Antibody edits against the ribosomal processing protease Prp

The target is Prp, a ribosomal processing cysteine protease from Ligilactobacillus. Its site spans strands, loops and helices, mixing hydrophobic side chains with many glutamates. Structures and changes in binding are all computed here, and none is measured.

Target sequence: MLAGYELSGHADPNAVEGQDIICAATSVLAINTLNSLEQLLKLMVITEGEEENDGYLYVTLEIKDLQRPEVQLLLASFELGIKEIAKNYPDYLKIVK

Starting antibody Fv: VH: QVQLVQSGAEVKKPGSSVKVSCKASGGTFSVGRASWVRQAPGQGLEWMGWIIPIDGKPNYAQKFQGRVIITADESSNTAYMELNSLKSEDTAVYYCAKFVFYSVDEDEPDKVAFGEIWGQGTMVTVSS VL: DIVLTQTPLSLPVSLGDQASISCRSSQSLVSSRGHNRLHWYLQKPGQSPKLLIYKASYRISGVPDRFSGSGSGTDFTLKISRVEAEDLGVYFCSQSLSSSSRTFGAGTKLELK

Numbering runs sequentially along each chain. Binder residues are marked heavy or light, and all others belong to the target. Each step edits the incumbent, the best design so far.

The first step puts phenylalanine in place of light Tyr54, alanine in place of light Ser61 and threonine in place of light Ser99: predicted binding worsens sharply. Previously, light Tyr54 rests on Met44 and Ile46 and hydrogen-bonds to the Thr47 backbone, light Ser61 bonds to Glu62, and light Ser99 touches Glu52. The variant has no reliable pose, so the loss of two bonding hydroxyls is only a plausible cause.

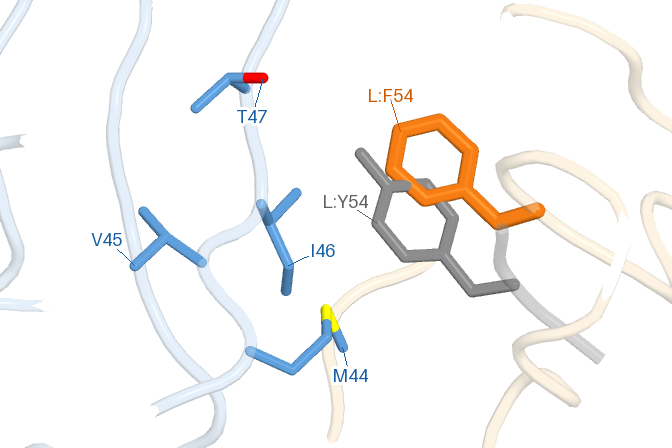
Phenylalanine in place of light Tyr54 near Met44, Ile46 and Thr47, with the old side chain gray, the new orange and the target blue. In every panel, a dashed line is a polar contact in that particular model; some don't hold up in repeat predictions, and the text doesn't count them.

Here methionine in place of heavy Phe101 and proline in place of heavy Tyr102 are examined. Predicted binding is enhanced. The phenylalanine only grazes Tyr58, whereas methionine lies against Ala3, Gly4, Tyr5 and Tyr58. Proline trades the tyrosine's Ala3 contact for helical Ile63 and Leu66, keeping Thr60. A flexible side chain beside a rigid residue may seat CDR-H3 better, and both edits enter the incumbent.

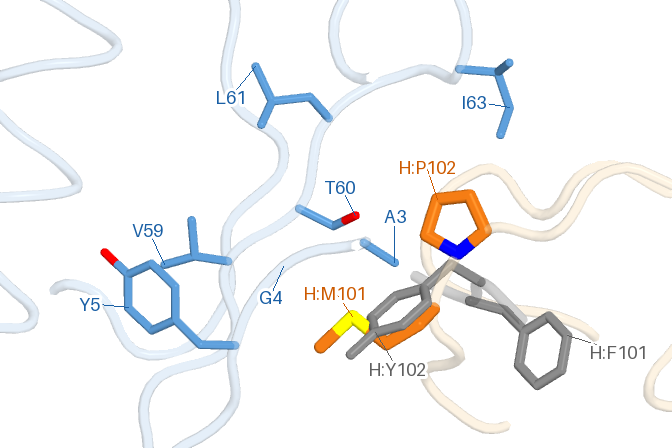
Methionine at heavy 101 and proline at heavy 102, near Ala3, Tyr5, Thr60 and Ile63.

Versus the incumbent, a variant with asparagine in place of heavy Gly115, leucine in place of light Ile60 and tyrosine in place of light Arg102 is predicted to bind better. Glycine's backbone bond to Tyr58 gives way to asparagine packing against Ile46 and Glu62 and bonding to the Leu61 backbone. Leucine meets Glu62 more fully than isoleucine, while tyrosine brushes Glu48 where arginine had no lasting contact. Closer packing around Glu62 may explain the gain, and all three edits are carried forward.

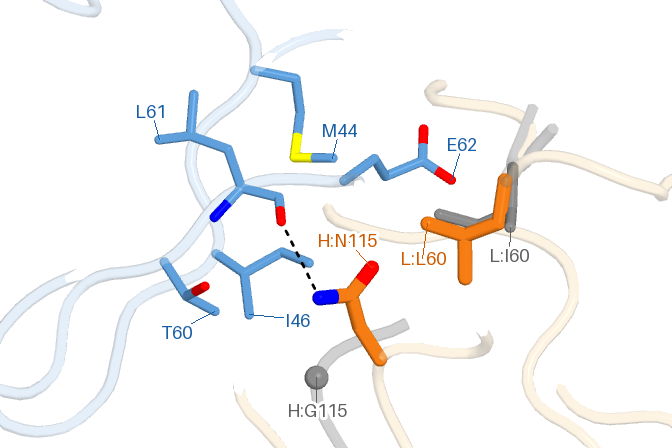
Asparagine at heavy 115 and leucine at light 60 near Ile46, Leu61 and Glu62, with the old binder overlaid on the new pose.

Leucine in place of heavy Phe99 and tyrosine in place of heavy Asp110: likely a poorer binder than the incumbent, by prediction. The phenylalanine spans Ile46, Glu48 and Tyr58, but the smaller leucine misses Ile46, suggesting that this patch suits a broad ring. Neither residue at heavy 110 holds a target contact. The edits are dropped.

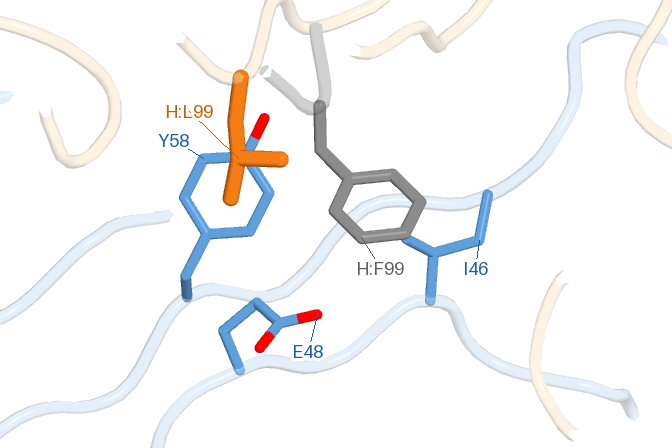
Leucine in place of heavy Phe99, near Ile46, Glu48 and Tyr58.

With histidine in place of heavy Val31 and threonine in place of heavy Ile54, predicted binding holds about level. Valine's packing on Tyr58 becomes glancing histidine contacts with Glu6, Tyr58, Val96 and Lys97. Isoleucine covers Glu6 and Ser8, whereas threonine only skims Ser8, and heavy Asp55 loses its bond there. This edge seems fairly tolerant, and the incumbent stays.

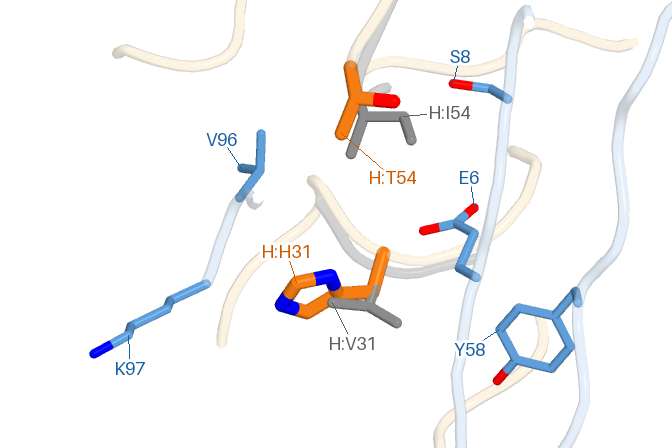
Histidine at heavy 31 and threonine at heavy 54, near Glu6, Ser8, Tyr58 and Val96.

The next step examines glutamate in place of heavy Asp55, threonine in place of light Tyr58 and valine in place of light Leu60. Predicted binding is greatly diminished. Glutamate preserves the bond to Ser8. Threonine still touches Met44 but lacks the tyrosine's bonds to Glu62 and Lys64, and valine loses hold of Glu62. Both light-chain replacements are probably too short, and none of the edits is kept.

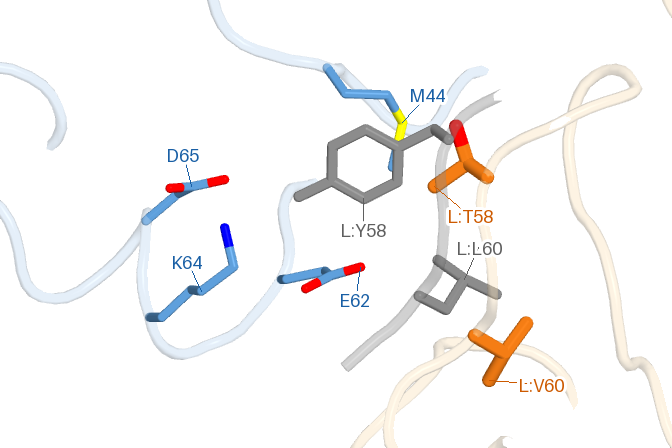
Threonine at light 58 and valine at light 60, near Met44, Glu62 and Lys64.

Against the incumbent, phenylalanine in place of heavy Met101, isoleucine in place of heavy Val104 and tyrosine in place of light Arg37 are together predicted to bind far worse. Phenylalanine covers the same residues as methionine, but the backbone bond to Tyr58 disappears. Isoleucine extends valine's faint Ile63 contact to packing on Met1, Ile63 and Gln67. Tyrosine swaps arginine's salt bridge with Glu50 for a neutral hydrogen bond and loses both bonds to Thr47. The polar losses apparently outweigh the added packing, so the incumbent stands.

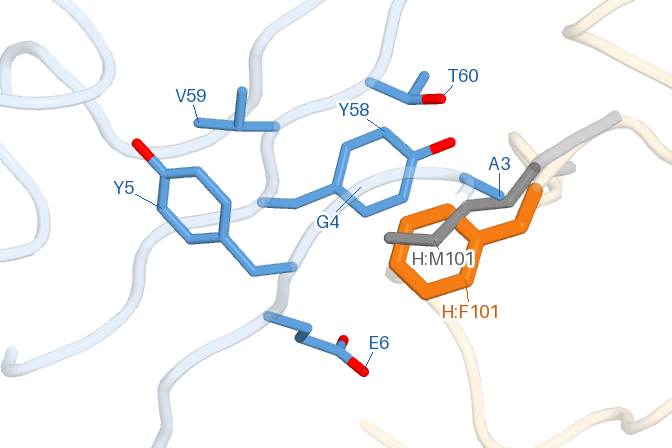
Phenylalanine in place of heavy Met101, near Ala3, Tyr5, Tyr58 and Thr60.

Aspartate in place of light Ser32 and valine in place of light Leu97: expected to be a much poorer binder. Serine bonds to Glu51 through backbone and side chain, whereas aspartate loses both bonds and sits near the like charge of Glu52. Valine gives up leucine's packing on Glu51, and two other contacts with Glu52 vanish. Repulsion from this acidic loop probably contributes, and the pair is discarded.

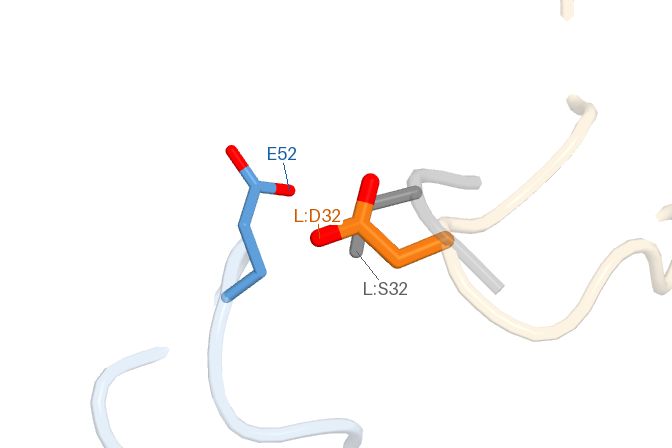
Aspartate in place of light Ser32 beside Glu52, with the old binder overlaid on the new pose.

When tyrosine stands in place of light Arg37 and phenylalanine in place of light Tyr58, predicted binding worsens greatly. This time the new tyrosine bonds to both Thr47 and Glu50, but still lacks the salt bridge and the Thr47 backbone bond. Phenylalanine retains Met44, yet without a hydroxyl loses the bonds to Glu62 and Lys64. Rings alone seem unable to replace these polar interactions, and neither edit stays.

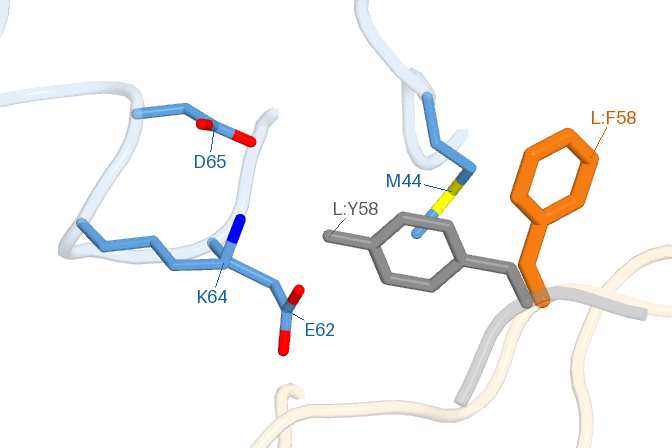
Phenylalanine in place of light Tyr58, near Met44, Glu62 and Lys64.

Here phenylalanine in place of heavy Met101, leucine in place of heavy Phe114 and glycine in place of heavy Asn115 are examined. Computed binding is diminished. The backbone bond from heavy 101 to Tyr58 goes again, and glycine forfeits asparagine's hold on Ile46, Leu61 and Glu62. Leucine brushes Ile46 from a previously idle position. The result fits a benefit from the methionine and asparagine without separating them, and both remain.

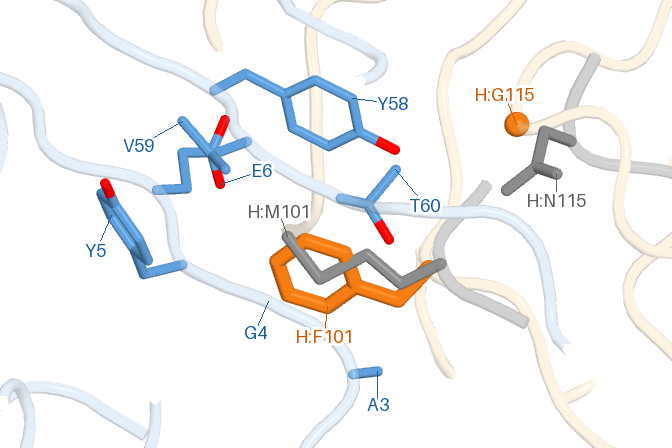
Phenylalanine at heavy 101 and glycine at heavy 115, with Ala3, Tyr5, Tyr58 and Thr60.

Relative to the incumbent, threonine in place of heavy Ser30, serine in place of light Leu60 and phenylalanine in place of light Ser61 give far worse predicted binding. Heavy Ser30 only grazes Glu6, while the two light residues pack against and bond to Glu62. No dependable pose emerges, so disruption around Glu62 is an inference from the old contacts alone. The edits are set aside.

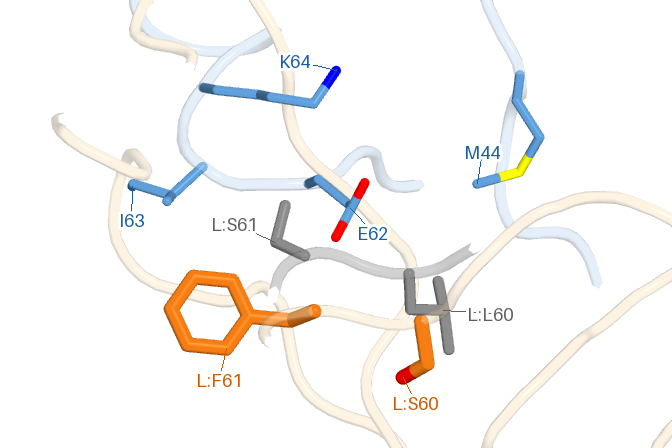
Serine at light 60 and phenylalanine at light 61, overlaid on the earlier pose near Glu62, Ile63 and Lys64.

Tyrosine in place of heavy Ile54 and valine in place of light Leu60: a poorer binder in the prediction. Tyrosine leaves Glu6 and Ser8 for Lys94 and Val96. Valine scarcely reaches Glu62, and heavy Asn115 loses its bond to Leu61. Since heavy 54 tolerated a change earlier, the shorter light 60 is a reasonable suspect, though unproven. The incumbent is unchanged.

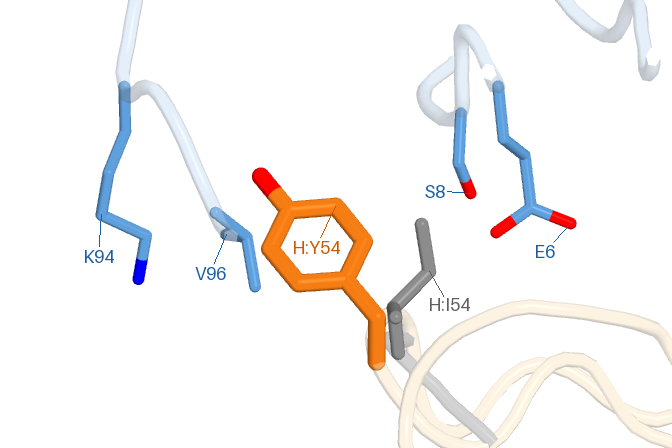
Tyrosine in place of heavy Ile54, with Glu6, Ser8, Lys94 and Val96.

With leucine in place of heavy Ile52, isoleucine in place of heavy Val104 and leucine in place of light Ser61, modelled binding worsens sharply. The antibody adopts a different pose. Heavy 52 leaves Tyr56 and just reaches Ser8, heavy 104 drifts from Ile63 to Glu38, and light 61 loses both bonds to Glu62. Those bonds may help fix the orientation, but the rearrangement obscures individual effects. Nothing is carried forward.

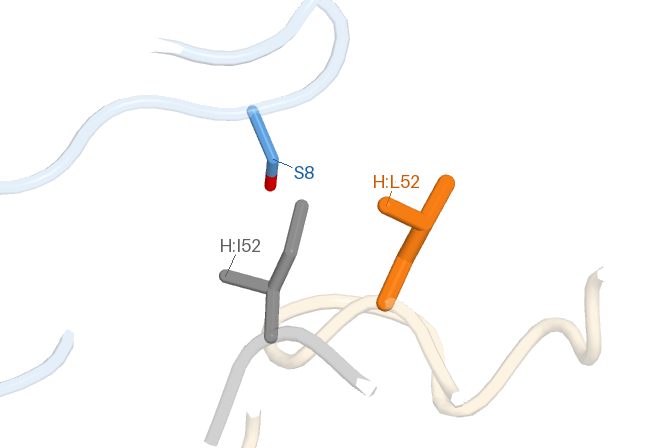
Leucine in place of heavy Ile52 near Ser8, with the old binder overlaid on the new pose.

This step examines tryptophan in place of light Lys55 and threonine in place of light Leu97. Predicted binding is much diminished. Lysine's bond to the Val45 backbone becomes broad ring packing from Met44 to Thr47, while threonine loses Glu51. The pose shifts, taking heavy Phe99 and heavy Asn115 off Ile46. The bulky ring may displace useful contacts, and both edits are dropped.

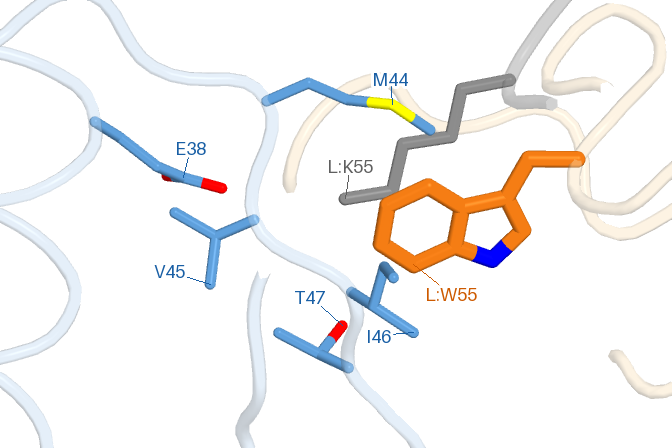
Tryptophan in place of light Lys55, near Met44, Val45, Ile46 and Thr47.

Versus the incumbent, threonine in place of light Arg37, tryptophan in place of light Tyr58 and aspartate in place of light Leu60 are predicted to bind far worse. Threonine holds neither Thr47 nor Glu50. Tryptophan packs against Met44, Ile46 and Glu62 but makes neither of tyrosine's hydrogen bonds. Aspartate hardly meets Glu62 and brings it a like charge. Lost polar pairing again seems costly, and the incumbent stays.

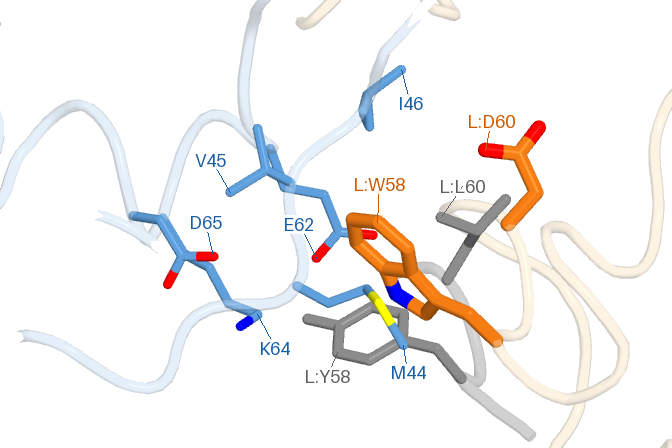
Tryptophan at light 58 and aspartate at light 60, near Met44, Ile46, Glu62 and Lys64.

The best design overall comes from the third step and is predicted to bind far better than the start, with a confidently modelled interface. It carries heavy Met101, heavy Pro102, heavy Asn115, light Leu60 and light Tyr102.

Final sequence: VH: QVQLVQSGAEVKKPGSSVKVSCKASGGTFSVGRASWVRQAPGQGLEWMGWIIPIDGKPNYAQKFQGRVIITADESSNTAYMELNSLKSEDTAVYYCAKFVMPSVDEDEPDKVAFNEIWGQGTMVTVSS VL: DIVLTQTPLSLPVSLGDQASISCRSSQSLVSSRGHNRLHWYLQKPGQSPKLLIYKASYRLSGVPDRFSGSGSGTDFTLKISRVEAEDLGVYFCSQSLSSSSYTFGAGTKLELK

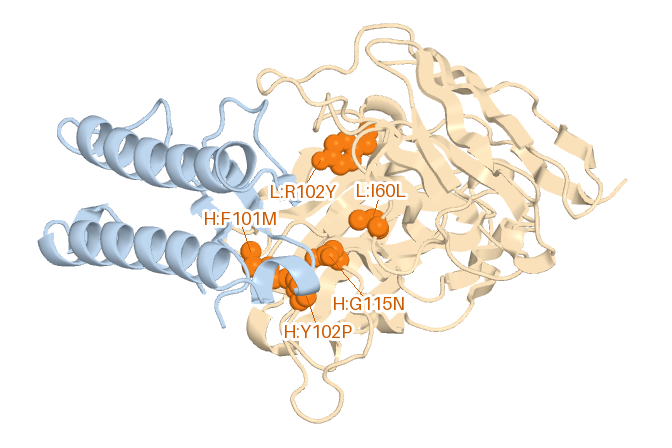
The final complex, target pale blue and binder pale orange, with side chains that differ from the start as orange spheres.

Because every step combines edits, preferences at single positions remain inferences. In CDR-H3, the predictions favor a broad ring at heavy 99 over Ile46 and Tyr58, flexible methionine at heavy 101 along Ala3 to Tyr5, proline at heavy 102 against Ile63 and Leu66, and asparagine at heavy 115 bonding to the Leu61 backbone.

On the light chain they favor arginine at 37 for Thr47 and Glu50, tyrosine at 54 and lysine at 55 for the Thr47 and Val45 backbones, and serine at 32 with leucine at 97 for Glu51. Around Glu62 they favor light Tyr58, light Leu60 and light Ser61, which supply hydroxyls and reach. They argue against placing acids beside the target's glutamates, shortening side chains that pack, and trading hydrogen bonds or salt bridges for bulk.